A tryptophan on a loop marks one end of the binding site on this target, a Mor transcription activator domain-containing protein from Gammaproteobacteria. The rest of the site is mostly helical, with leucines, isoleucines and a phenylalanine lying among charged and polar residues.

Target sequence: MTSIQAQRKNELFSELAESIQYELEKIGIDEGKALEKAEEITFNIYENWRGLSIVFPMNPERYMEKLKSKILEEFDGRNTTEIVRKYKISENILYRWNRASLTKKK

The starting design was a 72-residue minibinder that met the target with its first and third helices.

Starting sequence: SEAAEMEALRNIAKAGVRQALALKQRRVSDAEFERRVDAIYADVDEARKRGKSLDEKLEIIAQHVIGILREN

Predicted structure:
């Protein structure tokens, strides 16, 4: 039930990103850059929607990966409160992601 | 080319409107759908006339899509 709803939302965002990627490739943009731009735009749309306190179903897994990466790039260890407020995540989740990120970068 | 880019941007606007309405679980007539796409395209075309970059035109589309999501 919840998993099915999350999968549907993932599909809707994935379909938008794929449409953007496809159109950018058609006008000659490299496949990797087209994908990166498409995901950036889709992520921007979701982030702005979420930041308006609109009820949003479970995030797509691909979207969550991009959100995690963006948050970790912004997080410097001293701005926890700002990150929690801006992205509406728990401190526990933020610290968990940060520890996992440091392990992988090694 | 510029013509191909504008066609791509229109198709992206269509995809954006369609997905935003689907996320809101809202049904709209074909006429309303086309009206929303035309409004976005008009702004994108104005940006093209002013020499705006592809990134700037894509941002215009994104802002329109966000606007749809914000509607009551």
């Amino acid at each position: 039930m919840t998993s099915i709803q999350a999968q549907r939302k993932n599909e809707l965002f994935s379909e938008l990103a794929e449409s953007i990627q496809y159109e950018l490739e058609k006008i000659g943009i490299d496949e990797g850059k087209a994908l990166e731009k498409a995901e950036e735009i889709t992520f921007n749309i979701y982030e702005n929607w979420r930041g308006l306190s609109i009820v949003f179903p479970m995030n797509p897994e691909r979207y969550m990966e991009k959100l995690k990466s963006k948050i970790l790039e912004e997080f410097d260890g001293r701005n926890t409160t700002e990150i929690v407020r801006k992205y509406k995540i728990s401190e526990n989740i933020l610290y968990r992601w940060n520890r996992a990120s440091l392990t992988k970068k090694k | 080319s510029e013509a191909a880019e504008m066609e791509a941007l229109r198709n992206i606007a269509k995809a954006g409107v369609r997905q935003a309405l689907a996320l809101k679980q809202r049904r709209v007539s074909d006429a309303e759908f086309e009206r929303r796409v035309d409004a976005i395209y008009a702004d994108v075309d104005e940006a093209r006339k002013r020499g705006k970059s592809l990134d700037e035109k894509l941002e215009i589309i994104a802002q329109h899509v966000i606007g749809i999501l914000r509607e009551n």

All structures and binding effects described here were computed, and none was measured. Each candidate carried a single edit to the binder and was compared with the running best, which at first was the starting design.

## Leu58 to Tyr

Against the target, the Leu58 to Tyr candidate was predicted to perform worse than the running best. Leu58, on helix 3, had rested against the target's Lys37 and Ile41, where it could meet the hydrocarbon portions of both. The candidate had no reliable pose, so a poor fit of the rigid ring was only an inference. Leucine stayed.

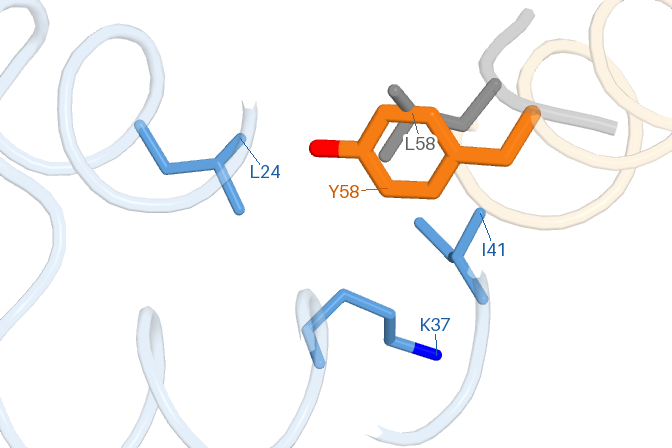
Leu58 to Tyr, with the old side chain gray, the new one orange, and target Leu24, Lys37 and Ile41 blue. Each close-up shows one of several predicted models, with close polar atoms joined by dashes; a bond that most other predictions lack is treated as absent in the text.

## Glu59 to Gln

With Glu59 changed to Gln, predicted affinity was about the same as that of the running best. At this helix 3 position, acid and amide both formed a hydrogen bond to the target's Asn44, suggesting that the contact did not need a negative charge. The edit was not kept.

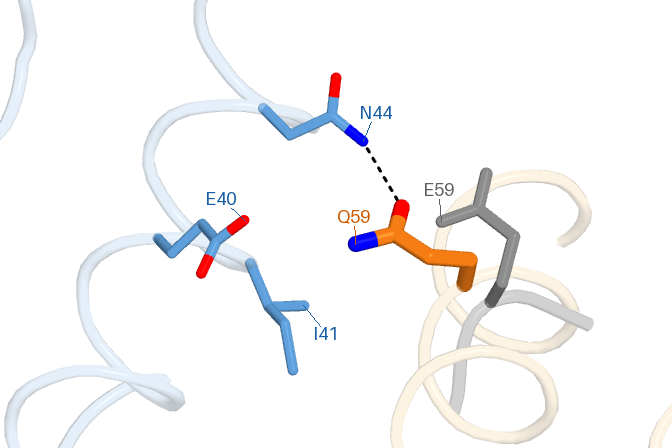
Glu59 to Gln, beside target Glu40, Ile41 and Asn44.

## Ile12 to His

Modelled with the target, the Ile12 to His candidate appeared to be a far weaker binder. Ile12, on helix 1, had packed against the target's Ile20 and Glu23. The candidate could not be placed with confidence, but a flat, polar imidazole was plausibly a poor substitute for branched hydrocarbon there. Isoleucine was retained.

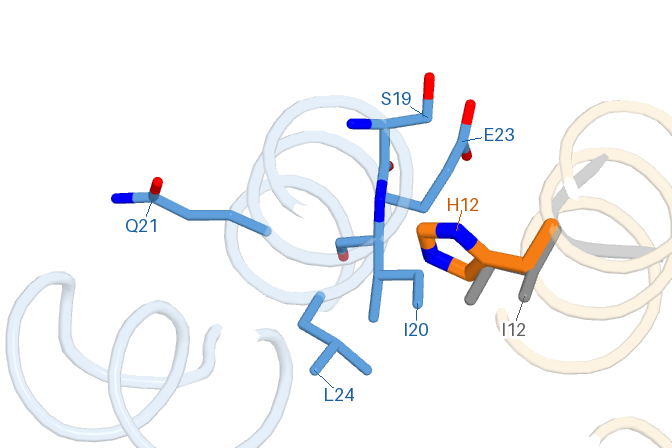
Ile12 to His, laid onto the earlier design's pose, with target Ser19, Ile20, Gln21, Glu23 and Leu24.

## Leu58 to Trp

The Leu58 to Trp candidate was predicted to engage the target far less strongly than the running best. Leucine's contacts with target Lys37 and Ile41 gave way to an uncertain pose. Tryptophan is bulkier than tyrosine and carried a larger penalty, which pointed to limited room. The edit was discarded.

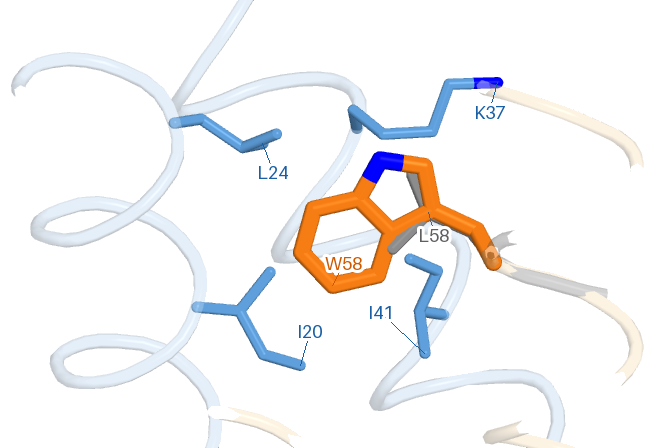
Leu58 to Trp, among target Ile20, Leu24, Lys37 and Ile41.

## Ala8 to Asn

Changing Ala8 to Asn gave worse predicted performance against the target. The alanine's methyl group, on helix 1, had lain against target Glu23 and Ile27. No dependable pose emerged for the candidate. Alanine lets helices approach closely, and a larger, polar amide may have hindered that approach. Ala8 remained.

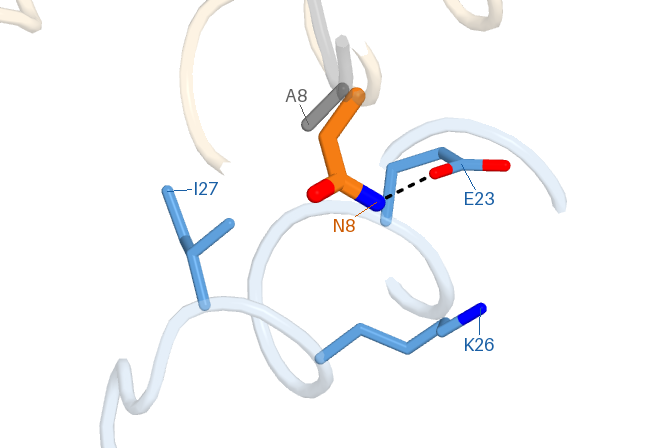
Ala8 to Asn, near target Glu23, Lys26 and Ile27.

## Ala62 to Ile

The computed affinity of the Ala62 to Ile candidate roughly matched that of the running best. This helix 3 position traded a contact with target Ile45 for one with Ile41. Elsewhere, binder Arg70 gained a hydrogen bond to target Asn48, while binder Glu59 lost its bond to target Asn44. Gains and losses may have cancelled, and the edit was not adopted.

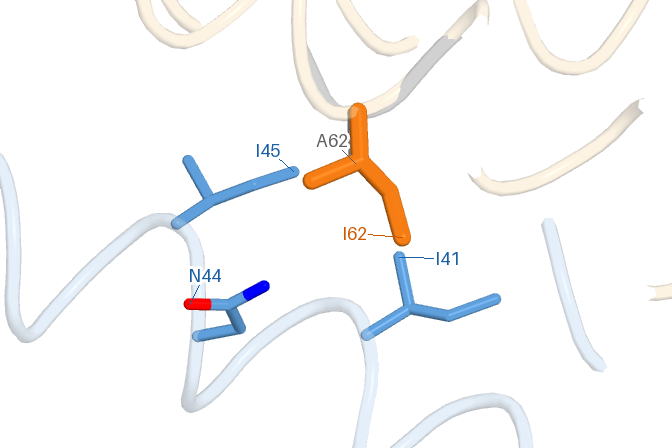
Ala62 to Ile, with target Ile41, Asn44 and Ile45.

## Leu58 to Phe

In the modelled complex, Leu58 to Phe made a seemingly weaker binder. Again, no trustworthy pose replaced leucine's packing against target Lys37 and Ile41. Since phenylalanine lacks tyrosine's hydroxyl, that group could not explain both results, and the size and shape of an aromatic ring were the likelier difficulty. Leucine stayed.

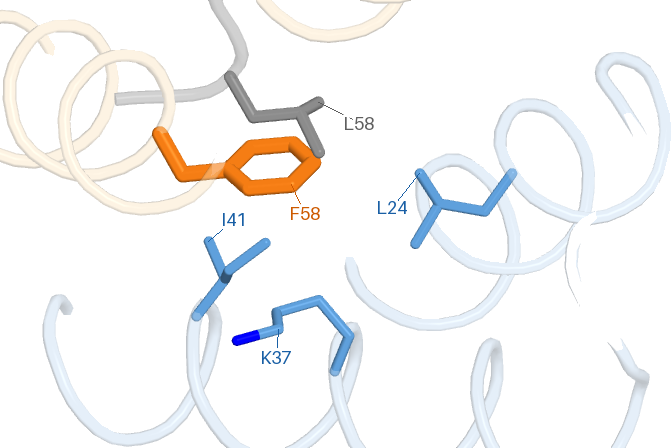
Leu58 to Phe, beside target Leu24, Lys37 and Ile41.

## Leu54 to Met

The Leu54 to Met candidate was expected to engage the target about as strongly as the running best. On helix 3, leucine had only grazed target Leu24 and Ile29, and methionine just brushed Leu24 and Ile27. One marginal hydrophobic contact apparently served as well as another, so the running best stood.

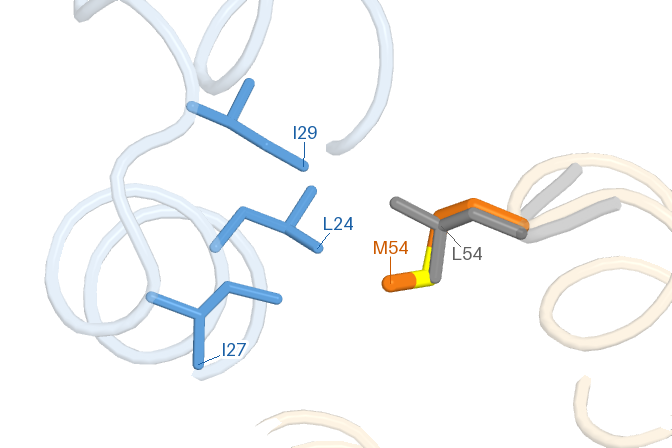
Leu54 to Met, with target Leu24, Ile27 and Ile29.

## Ala8 to Glu

Against the target, the Ala8 to Glu form performed far worse in the prediction. Alanine had fitted against target Glu23 and Ile27, whereas the glutamate's contacts could not be established. Added bulk, compounded by repulsion from the like-charged Glu23, could explain a larger penalty than asparagine's. The edit was dropped.

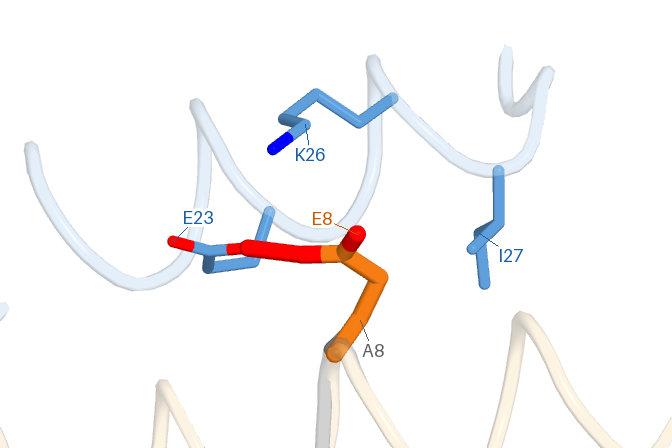
Ala8 to Glu, near target Glu23, Lys26 and Ile27.

## Ala8 to Arg

Predicted affinity for the Ala8 to Arg candidate was lower than for the running best. Arginine could in principle pair with target Glu23, but no convincing pose replaced alanine's fit against that residue and Ile27. Neutral, negative and positive replacements had all lost ground, suggesting that small size mattered most. Alanine was kept.

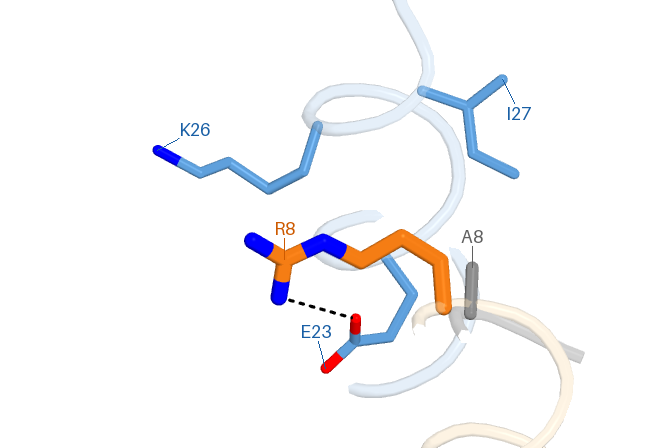
Ala8 to Arg, with target Glu23, Lys26 and Ile27.

## Ile66 to Lys

Modelled with the target, the Ile66 to Lys candidate appeared to be a far stronger binder. Ile66, on helix 3, had packed against target Ile45 and Asn48. Lysine kept the Ile45 contact and, in place of Asn48, lay against Asn44 and formed a hydrogen bond to it. A hydrocarbon stem ending in an amino group probably suited this border between nonpolar and polar surface.

Other contacts shifted too, and may have contributed. Binder Leu69 gained packing against target Ile45 and Tyr46, while binder Leu23 exchanged target Phe13 for Tyr46. The candidate became the running best, and Lys66 was carried forward.

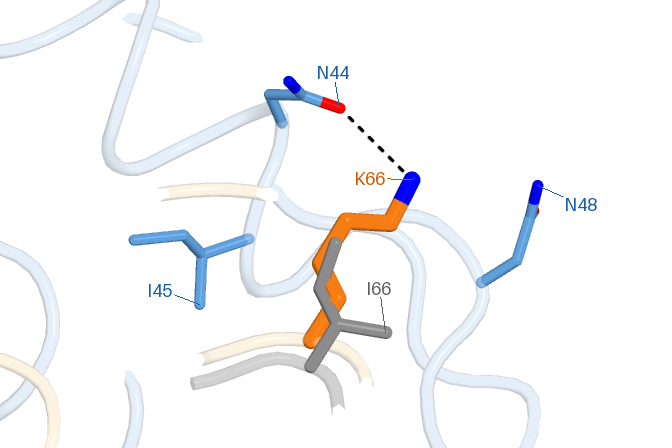
Ile66 to Lys, beside target Asn44, Ile45 and Asn48.

## Asp55 to Glu

With Asp55 changed to Glu, the binder was predicted to engage the target about as strongly as the new running best. Either acid formed a salt bridge from helix 3 to target Lys37, whose flexible side chain presumably accommodated the extra methylene group. Aspartate was retained.

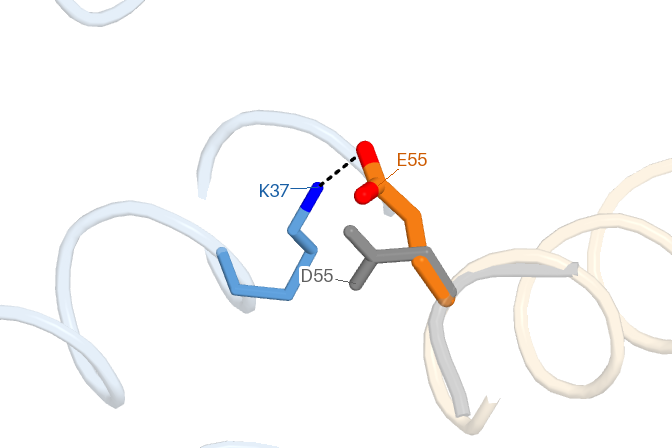
Asp55 to Glu, with target Lys37.

## Leu69 to Met

The Leu69 to Met candidate was computed to perform on a par with the running best. Near the end of helix 3, both side chains packed against target Ile45, Tyr46 and Trp49. A backbone hydrogen bond to Trp49 disappeared without evident cost, suggesting that hydrophobic coverage mattered more. Leucine stayed.

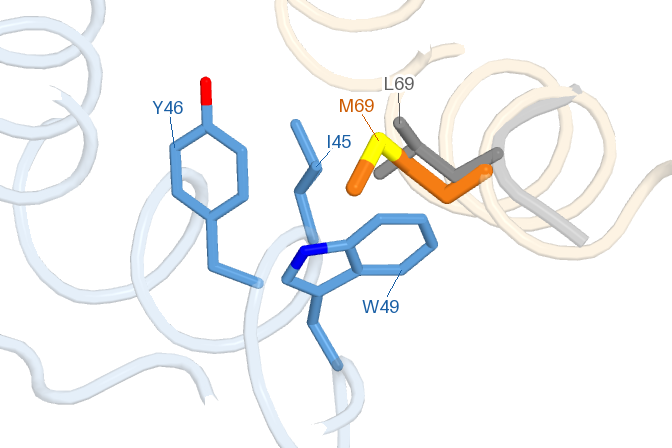
Leu69 to Met, alongside target Ile45, Tyr46 and Trp49.

## Lys66 to Arg

Predicted affinity was essentially unchanged by Lys66 to Arg. Lysine's hydrogen bond to target Asn44 and its packing against Asn44 and Ile45 were replaced by a hydrogen bond to the Asn44 backbone. Binder Arg70 also gained a bond to the backbone of target Ile45. Either long, basic donor seemed acceptable, and lysine was kept.

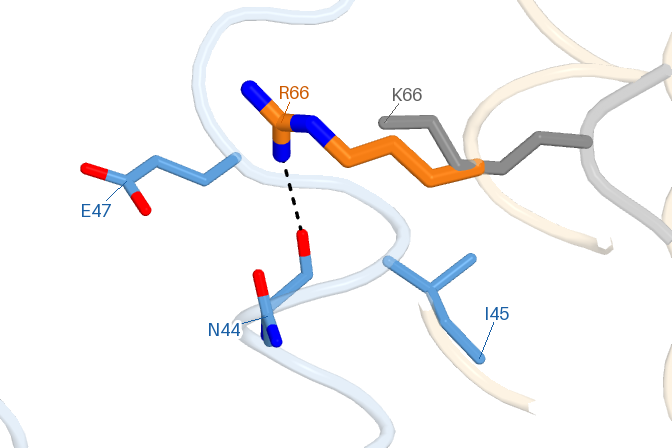
Lys66 to Arg, near target Asn44, Ile45 and Glu47.

## Gln19 to Leu

In the modelled complex, the Gln19 to Leu candidate was seemingly a stronger binder. Gln19, on helix 1, had formed a hydrogen bond to target Glu15 in the starting design, but in the running best it only packed against target Leu16. Leucine reached the target's Leu12, Phe13 and Leu16, a nonpolar patch that probably suited hydrocarbon better than an amide.

Elsewhere, binder Ala22, Leu23 and Lys66 gained contacts with target Leu12, Phe13 and Asn48, respectively. Binder Leu23 lost target Tyr46, binder Leu69 lost target Ile45, and binder Glu59 lost its hydrogen bond to target Asn44. The candidate, carrying both Leu19 and Lys66, became the running best.

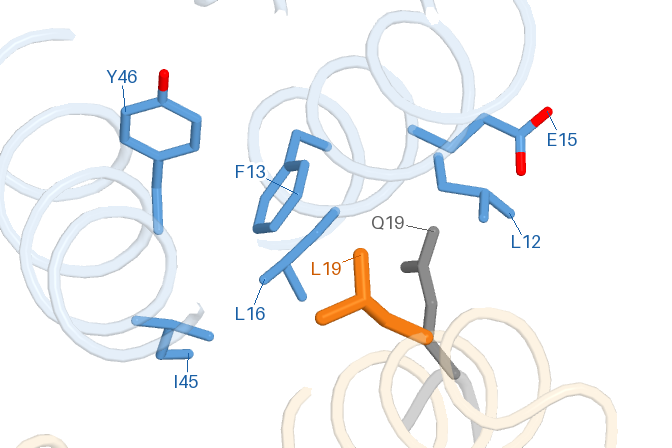
Gln19 to Leu, with target Leu12, Phe13, Glu15, Leu16, Ile45 and Tyr46.

## Asp43 to Glu

The Asp43 to Glu candidate was expected to bind about as strongly as the running best. Neither acid made a lasting contact with the target from this position on helix 2. Binder Leu54 gained packing against target Ile29, with no apparent benefit, and the edit was set aside.

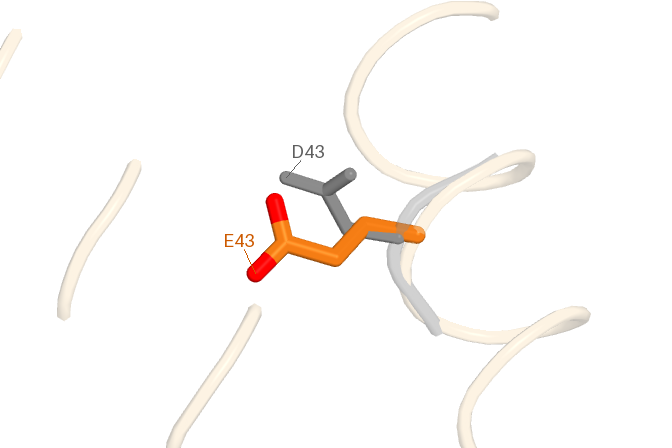
Asp43 to Glu, with no target residue close enough to be drawn.

## Gln63 to Glu

Against the target, the Gln63 to Glu form was predicted to perform much like the running best. Although it lay on helix 3, this position had no consistent target contact before or after the edit, so the added charge probably had little to act on. Glutamine remained.

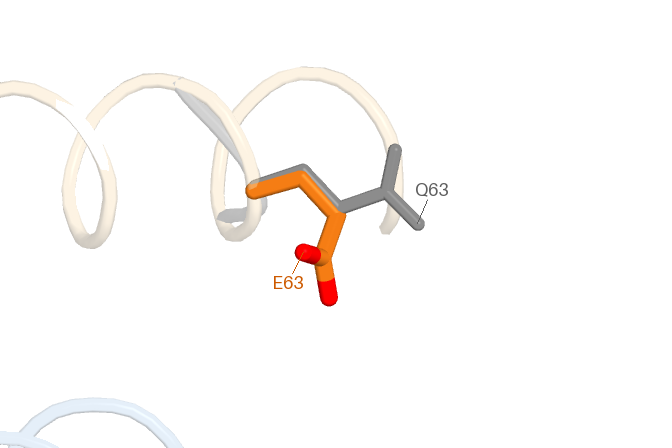
Gln63 to Glu, with no target residue near enough to appear.

## Ala62 to Phe

For Ala62 to Phe, computed affinity stayed about level with that of the running best. Alanine now made only glancing contact with target Ile41 and Ile45, whereas phenylalanine packed against both and reached Ile20. The contacts did not explain why this extra packing brought no gain. The edit was not carried forward.

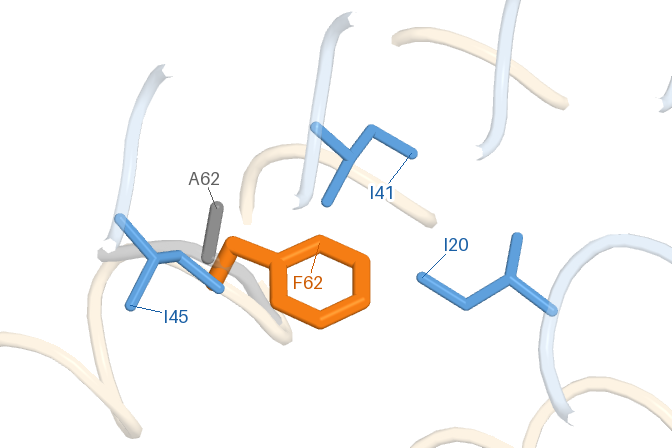
Ala62 to Phe, among target Ile20, Ile41 and Ile45.

## Ile12 to Lys

Modelled with the target, the Ile12 to Lys candidate appeared to be a much weaker binder. Isoleucine had packed against target Ile20 and Glu23, and the candidate yielded no reliable pose. Burying a charge beside Ile20 may have cost more than any attraction to Glu23 could repay. As with histidine, the result suggested a need for nonpolar packing, and isoleucine stayed.

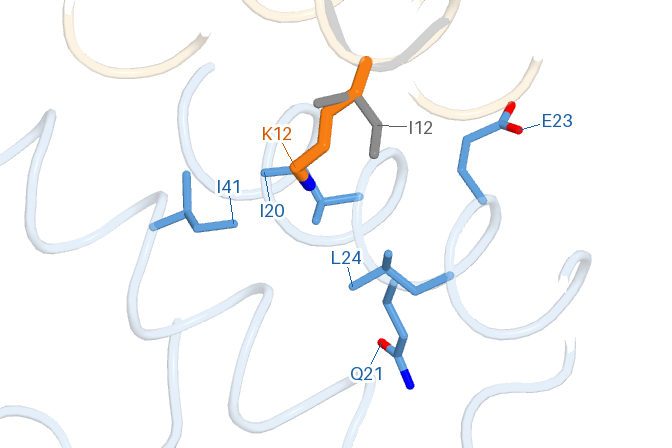
Ile12 to Lys, laid onto the earlier design's pose, with target Ile20, Gln21, Glu23, Leu24 and Ile41.

## The resulting design

The best design overall combined Ile66 to Lys with Gln19 to Leu. It was predicted to bind far better than the starting design, and its interface was modelled with confidence.

Final sequence: SEAAEMEALRNIAKAGVRLALALKQRRVSDAEFERRVDAIYADVDEARKRGKSLDEKLEIIAQHVKGILREN

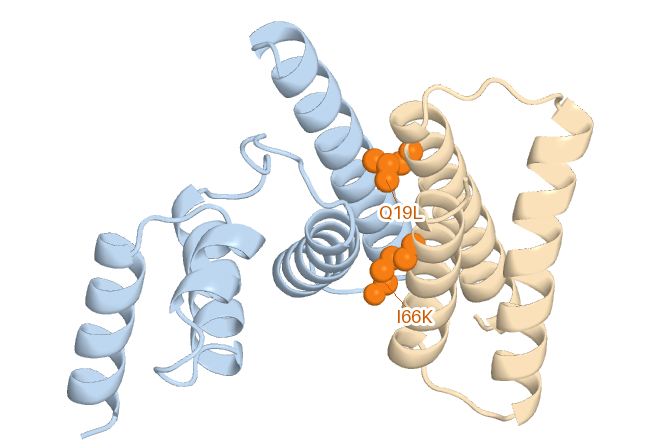
The whole final complex, with the target pale blue, the binder pale orange, and the binder's edited Leu19 and Lys66 side chains as orange spheres.

The predictions favored a largely aliphatic binding face with polar partners along its edges. On helix 1, that meant a small Ala8 against target Glu23 and Ile27, a nonpolar Ile12 against target Ile20, and a hydrophobic Leu19 on the target's Leu12, Phe13 and Leu16. Binder Leu23 extended the packing to target Trp49, and binder Asn11 formed a hydrogen bond to target Glu23, although neither position was varied.

On helix 3, the favored arrangement placed an acid at position 55 opposite target Lys37, leucine at 58 against target Lys37 and Ile41, and leucine or methionine at 69 against target Trp49. The unvaried binder Val65 covered target Ile45. Position 66 did best with a long, basic hydrogen-bond donor, lysine or arginine, within reach of target Asn44.

The predictions disfavored larger side chains at binder position 8, polar or charged ones at 12, and aromatic rings at 58. Extra bulk at 62 was tolerated without benefit, as were conservative edits at 43, 54, 59 and 63. The predicted gains came where a side chain matched the surface opposite it, with hydrocarbon over the nonpolar patch and a polar tip on a long stem at the border.